The target was a DUF1540 domain-containing protein from Clostridium.

Target sequence: MTKLTCNANGCVNNIGGYCTARYIDINIKQENEKDKDLIFCSTFGERNLAEALREFGNVNLGGAIEQALNPDEVVLTPFVNCIAYKCLYNDNGRCEAKNVMIASLNKEGTKPYCETYE

Starting minibinder sequence: SQMARDLAQTARAVRRLLRKVRDRETRRYLRRLHRAARRVQRGEATLEELVEAQLDYMNHLLRKARRRRAQQ

The two are predicted to dock like this:
Amino acid sequence: MTKLTCNANGCVNNIGGYCTARYIDINIKQENEKDKDLIFCSTFGERNLAEALREFGNVNLGGAIEQALNPDEVVLTPFVNCIAYKCLYNDNGRCEAKNVMIASLNKEGTKPYCETYE
Amino acid sequence: SQMARDLAQTARAVRRLLRKVRDRETRRYLRRLHRAARRVQRGEATLEELVEAQLDYMNHLLRKARRRRAQQ
């Protein structure tokens, strides 16, 4: 089971560094001439009512059942779909990393990218 | 509609959780969430009320889990 933490604290799905989404999609964004790919979370939405309504159906209530039964640690985590097929942890579009960190490129926490990508 | 299916799924999931969860405080959040989902289904409340109840519940769960881990 992949454990995910996220520093995109501007995201509607972020509570205390954990993701409440049922699933997330990780995509590739073209970088400048620095020759590095940016692997970003395309499920991201800003904290506001419109985005919360959009994400209503993607709240991980199944994970909430498991979390309520495991009081000693945070076990809530989304399913991670990822098209970065060259990543060492990618297994046919699924992330197999044991720990995933999503960081943010800005202070506002609104530019999520996968820091675990290799 | 997709929204109607999402509401029904939410209400069923919360009802299932109420049968399994024994923590008194957590059950209080779950009852509020279930009520909000049903009221929206009946046209008596807005989705905003439901979204707030969902966030409060998730926040409660994560706060409890972090506190217990820190006490280990």
């Amino acid at each position: 089971m992949t454990k995910l933490t996220c520093n995109a604290n501007g995201c509607v799905n972020n509570i205390g560094g954990y993701c409440t989404a049922r699933y997330i999609d990780i995509n590739i964004k073209q970088e400048n001439e620095k020759d590095k790919d940016l692997i970003f979370c395309s499920t991201f939405g800003e904290r506001n009512l419109a985005e919360a309504l959009r994400e209503f159906g993607n709240v991980n209530l199944g994970g909430a059942i498991e979390q309520a039964l495991n009081p000693d640690e945070v076990v809530l985590t989304p399913f991670v779909n990822c098209i970065a097929y060259k990543c060492l942890y990618n297994d046919n579009g699924r992330c197999e990393a044991k720990n995933v960190m999503i960081a943010s490129l800005n202070k506002e926490g609104t530019k999520p990218y996968c820091e675990t990508y290799e | 509609s997709q929204m109607a299916r999402d509401l029904a799924q939410t209400a069923r999931a919360v009802r299932r959780l109420l049968r399994k969860v024994r923590d008194r405080e957590t059950r209080r959040y779950l009852r509020r969430l279930h009520r909000a989902a049903r009221r929206v289904q009946r046209g008596e409340a807005t989705l905003e009320e439901l979204v707030e109840a969902q966030l409060d519940y998730m926040n409660h769960l994560l706060r409890k889990a972090r506190r217990r881990r820190a006490q280990q």

All structures, and all effects on binding, were computed rather than measured.

In round 1, changing binder Ala65 to Gln was predicted to be highly beneficial for binding relative to the starting design. Alanine had rested against target Glu73 and Val74, whereas glutamine met target Ala68. The binder also shifted, bringing its Leu17 and Leu33 onto target Leu61, so the benefit may have come partly from a better overall seating. This variant became the baseline.

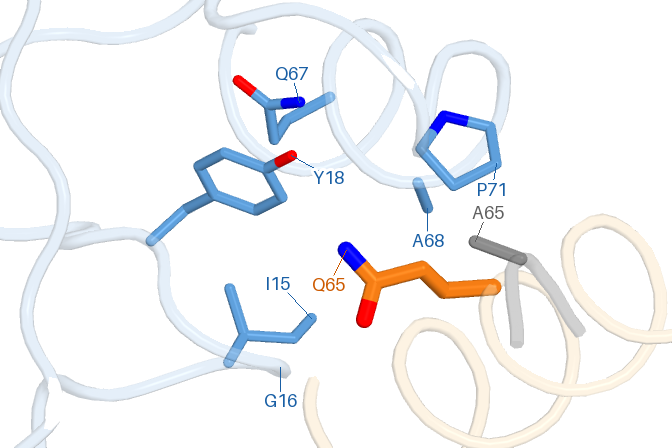
Ala65 to Gln near target Ile15, Ala68 and Pro71, with the old binder superposed on the new pose (old side chain gray, new one orange, target residues blue). Each close-up shows one of several predicted models, with close polar atoms joined by dashes; only those that persist from model to model count as bonds in the text.

In round 2, for Val51 to Tyr together with Glu52 to Met, predicted binding was much lower. Valine had nestled among target Leu49, Ala52, Leu53 and Phe56, of which tyrosine kept only Ala52. Glutamate had grazed target Leu49, and methionine found no stable partner. A poor fit of the bulky ring was plausible, although the two substitutions were not separated.

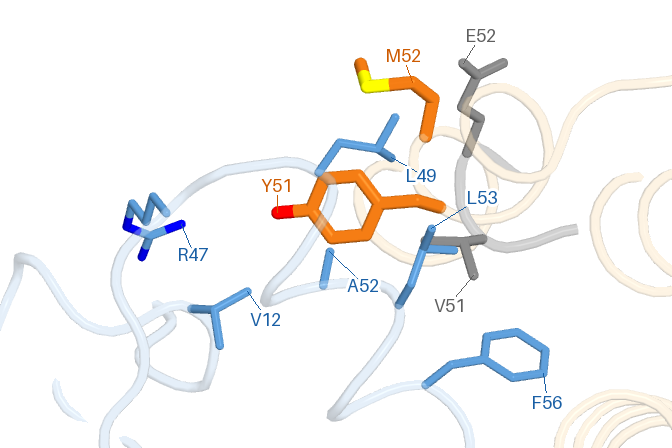
Val51 to Tyr and Glu52 to Met, with target Leu49, Ala52, Leu53 and Phe56.

After Val14 to Lys in round 3, the predicted affinity was much lower. Valine had made only marginal contact with target Leu61, which did not explain why the variant could not be placed reliably on the target. A charge here may have disturbed the packing of the binder's own helices.

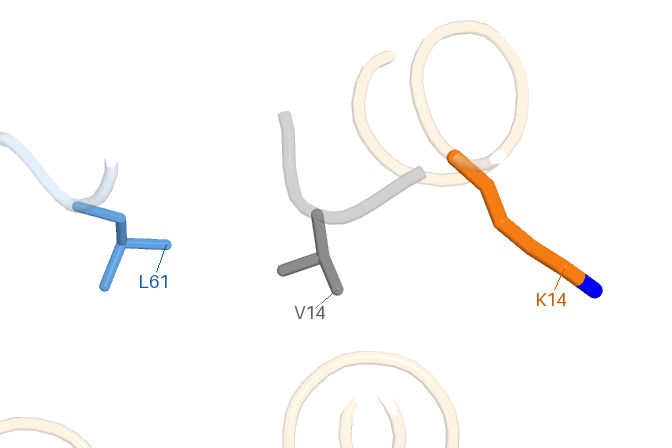
Val14 to Lys near target Leu61, with the variant superposed on the earlier pose.

Leu17 to Tyr, in round 4, was likely to be strongly detrimental to binding. Leucine had covered target Leu61, Gly62 and Ile65. Tyrosine lay against target Ile65, Glu66 and Leu69, hydrogen-bonding to Glu66 and the Gly62 backbone. Meanwhile, binder Gln54 and Tyr57 lost their hydrogen bonds to the target backbone, suggesting that making room for the ring cost more than its new contacts returned.

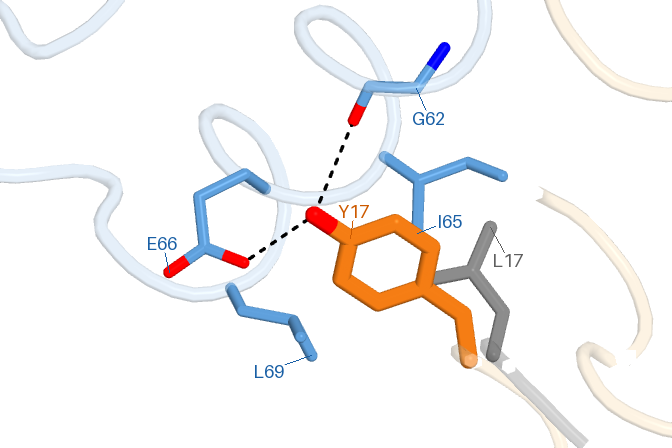
Leu17 to Tyr beside target Gly62, Ile65, Glu66 and Leu69, with the old binder superposed on the new pose.

For Val51 to Leu in round 5, modelled binding was much lower. Valine's fit among target Leu49, Ala52, Leu53 and Phe56 gave way to a complex with no well-defined arrangement. Since leucine is also hydrophobic, this patch appeared to need a compact side chain, consistent with round 2.

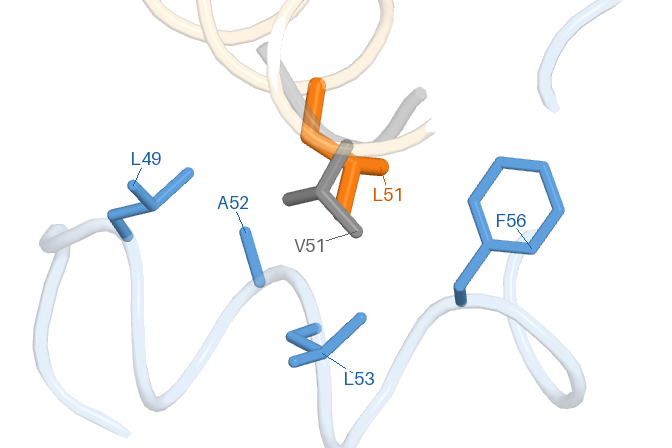
Val51 to Leu, with target Leu49, Ala52, Leu53 and Phe56.

In round 6, after Met58 to Glu, the computed affinity was much lower. Methionine had lain against target Thr20, Val59 and Ala64, while the glutamate variant had no dependable binding mode. Burying a carboxylate against this largely nonpolar surface was probably costly.

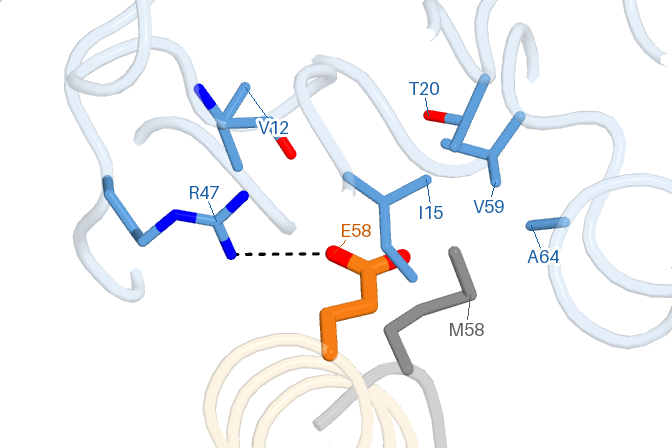
Met58 to Glu, with target Thr20, Val59 and Ala64.

Leu61 to Met in the binder, in round 7, was expected to be very detrimental to binding. Leucine had contacted target Ala64, Ile65 and Ala68; with methionine, the binder's placement became uncertain. The branched side chain may have matched this face of the target helix better than a flexible, linear one.

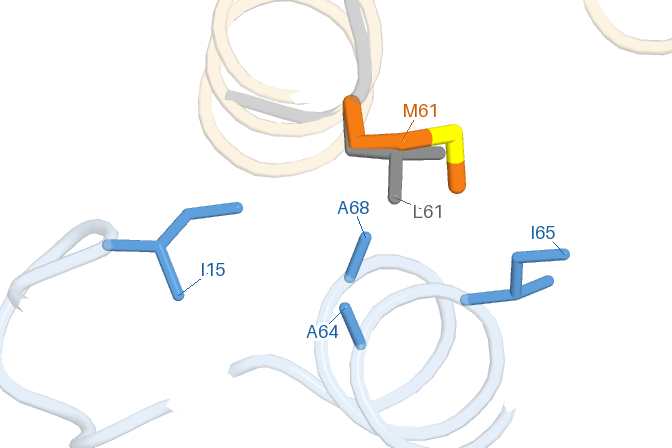
Binder Leu61 to Met near target Ala64, Ile65 and Ala68, with the variant superposed on the earlier pose.

For Tyr57 to Phe in round 8, predicted binding was higher. The ring stayed against target Leu61 and Ile65 but gave up its hydrogen bond to the Leu61 backbone, suggesting that ring packing mattered more than the hydroxyl. Elsewhere, target Phe56 gained contact with binder Thr10 and lost it with binder Leu47. The substitution joined the baseline.

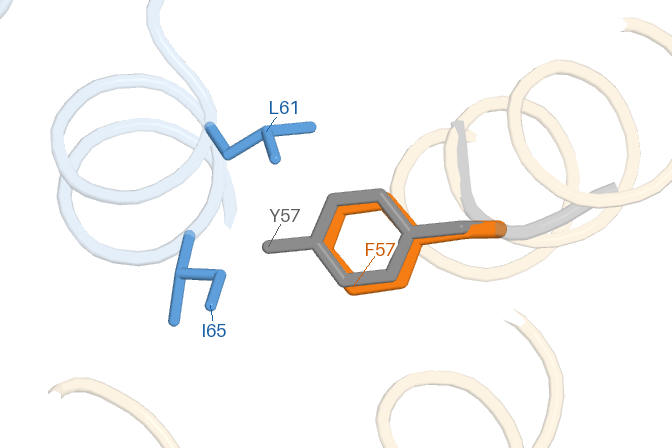
Tyr57 to Phe, with target Leu61 and Ile65.

After Glu48 to Phe in round 9, the predicted affinity was about the same. Both side chains touched target Leu49, which gained binder Glu52 as a neighbour and lost binder Val51. An aromatic ring apparently offered no net advantage here, and glutamate was retained.

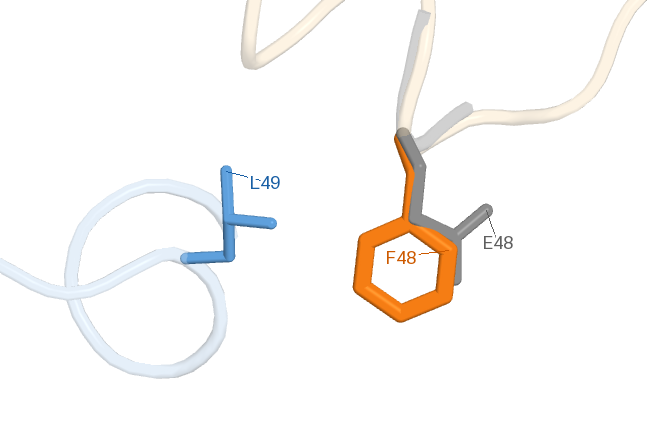
Glu48 to Phe, with target Leu49.

In round 10, Leu17 to Val was likely to be highly detrimental to binding relative to the baseline. Leucine had spanned target Leu61, Gly62 and Ile65, but the shorter valine reached only Ile65, and binder Met58 parted from target Val59. Taken with round 4, this suggested a site that suited leucine's size and shape closely.

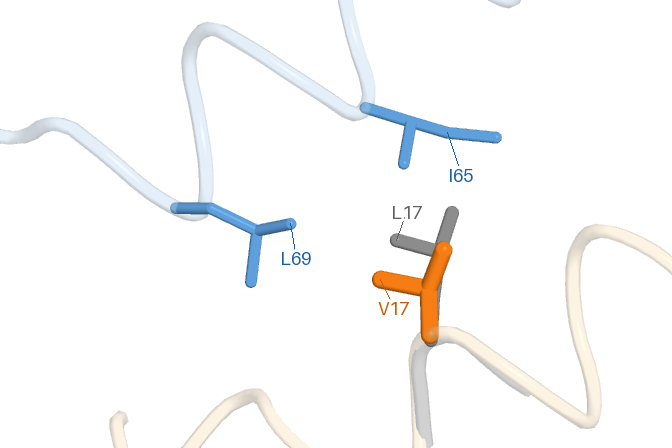
Leu17 to Val near target Ile65 and Leu69, with the old binder superposed on the new pose.

For Ala13 to Glu combined with Phe57 to Tyr, in round 11, computed binding was higher. Alanine had lacked a consistent contact, whereas glutamate reached target Leu61, presumably through its methylene groups. Tyrosine kept the ring on target Leu61 and Ile65 and restored the hydrogen bond to the Leu61 backbone. Binder Gln65 also gained a hydrogen bond to the backbone of target Ile15. Neither substitution could be credited alone, and both were carried forward.

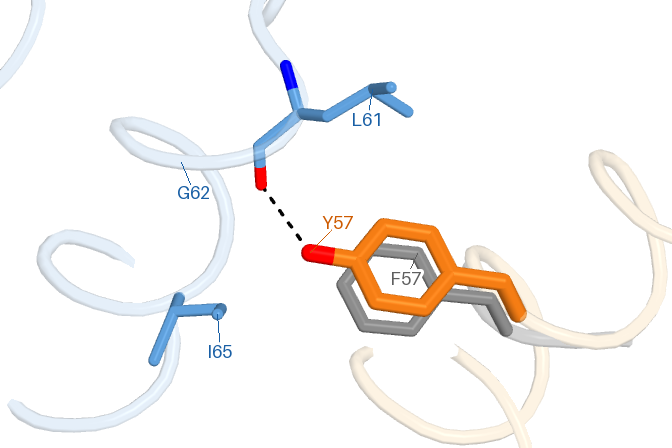
Phe57 to Tyr, with target Leu61, Gly62 and Ile65.

After Arg69 to Gln in round 12, the modelled affinity was lower. Arginine had touched target Gly16 and Pro71 and hydrogen-bonded to the Gly16 backbone. Glutamine kept only the proline contact, probably because it was too short to bridge the two target loops.

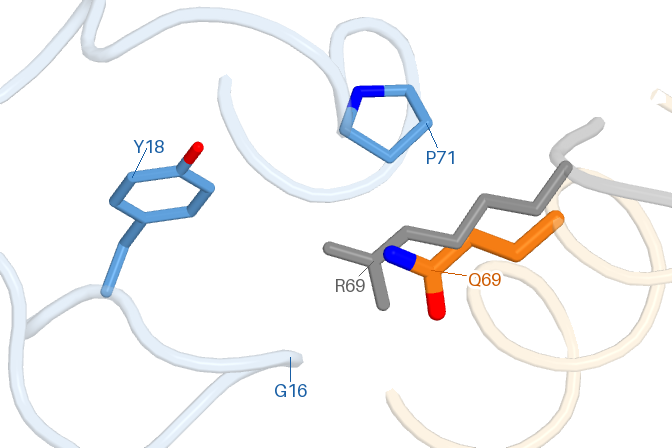
Arg69 to Gln, with target Gly16, Tyr18 and Pro71.

Tyr57 to Met, in round 13, was predicted to be detrimental to binding. Methionine merely brushed target Leu61, losing tyrosine's backbone hydrogen bond and its contact with target Ile65. Binder Glu13 and Leu33 also came away from target Leu61. Because phenylalanine had served well without a hydroxyl, the missing aromatic ring was the likelier cause.

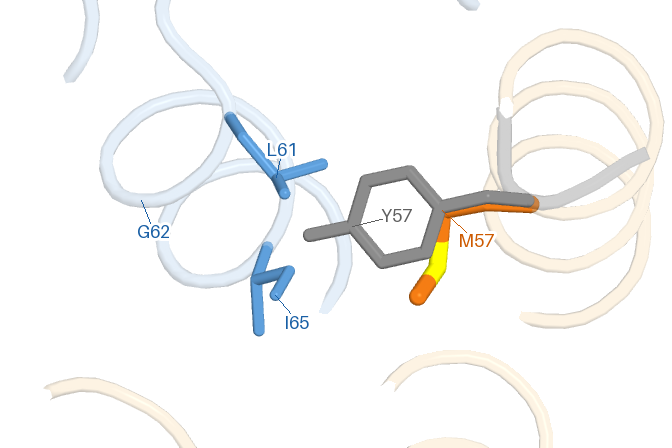
Tyr57 to Met, with target Leu61, Gly62 and Ile65.

In round 14, for Met58 to Trp, predicted binding was lower. Tryptophan preserved the contacts with target Thr20, Val59 and Ala64 and added Ile15 and Leu76. However, binder Gln54 no longer lay against target Phe56 and Leu61, and binder Val51 lost target Leu49. The large indole may have gained local contact at the expense of the neighbouring interface.

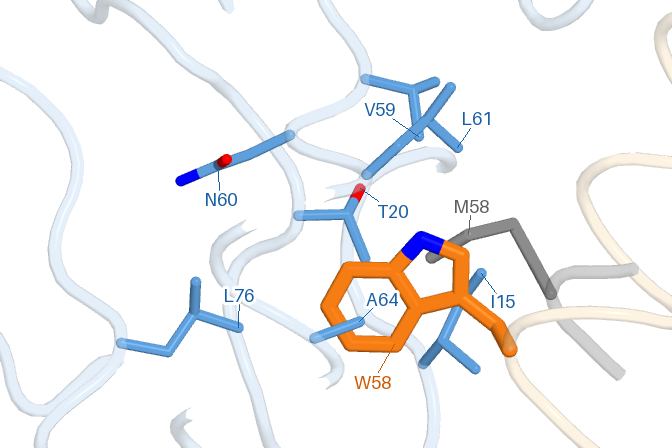
Met58 to Trp, with target Ile15, Thr20, Val59, Ala64 and Leu76.

After Leu7 to Val in round 15, the computed affinity was higher. Both residues only skimmed target Phe56, so their direct contacts did not explain the gain. Binder Thr10 settled onto target Phe56 while binder Leu47 left target Leu53, hinting at a small repacking. Valine entered the baseline.

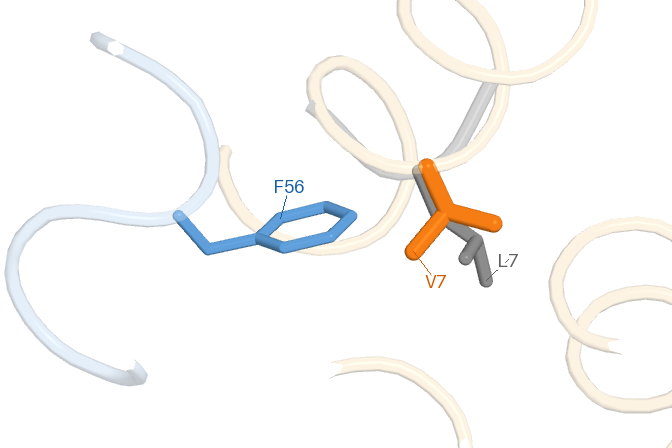
Leu7 to Val, with target Phe56.

In round 16, Met58 to Asn together with Gln72 to Lys was likely to be strongly detrimental to binding. Asparagine touched target Ile15 in place of Thr20, Val59 and Ala64, and lysine lost glutamine's hydrogen bond to target Asp72 without forming a lasting contact. Binder Gln54 lost its hydrogen bond to the target Phe56 backbone, and a new salt bridge between binder Glu13 and target Arg22 evidently did not compensate. A penalty for polarity at position 58 would agree with round 6, but either substitution could have contributed.

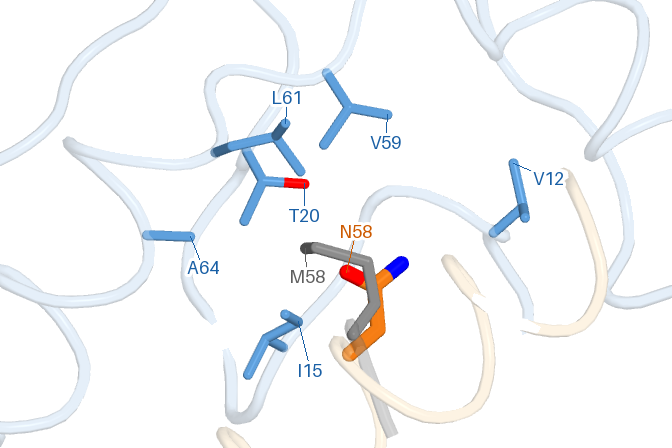
Met58 to Asn, with target Ile15, Thr20, Val59 and Ala64.

The best design overall was that of round 15, which was predicted to bind far better than the start and had a confidently modelled interface. It carried Leu7 to Val, Ala13 to Glu and Ala65 to Gln, with position 57 back at its original tyrosine.

Final sequence: SQMARDVAQTAREVRRLLRKVRDRETRRYLRRLHRAARRVQRGEATLEELVEAQLDYMNHLLRKQRRRRAQQ

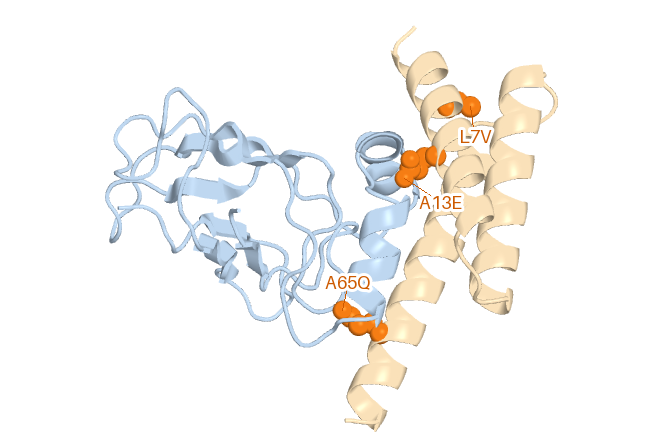
The final complex, with the target pale blue, the binder pale orange and the side chains that differ from the start as orange spheres.

Overall, the predictions favored closely sized hydrophobic side chains against the target's nonpolar helical surface. On the binder's third helix, these were a compact valine at 51 against target Leu49, Ala52, Leu53 and Phe56, an aromatic ring at 57 over target Leu61 and Ile65, methionine at 58 against target Thr20, Val59 and Ala64, and leucine at 61 beside target Ala64 and Ile65. The first helix contributed leucine at 17 and did better with valine than leucine at 7, while glutamate at 13 was supported only alongside tyrosine at 57. Long polar side chains at binder Gln54, Gln65 and Arg69 supplied hydrogen bonds to the target backbone. The predictions disfavored enlarging binder position 51, placing tyrosine or valine at 17, lysine at 14, glutamate or tryptophan at 58, or methionine at 57 or 61, and shortening Arg69 to glutamine.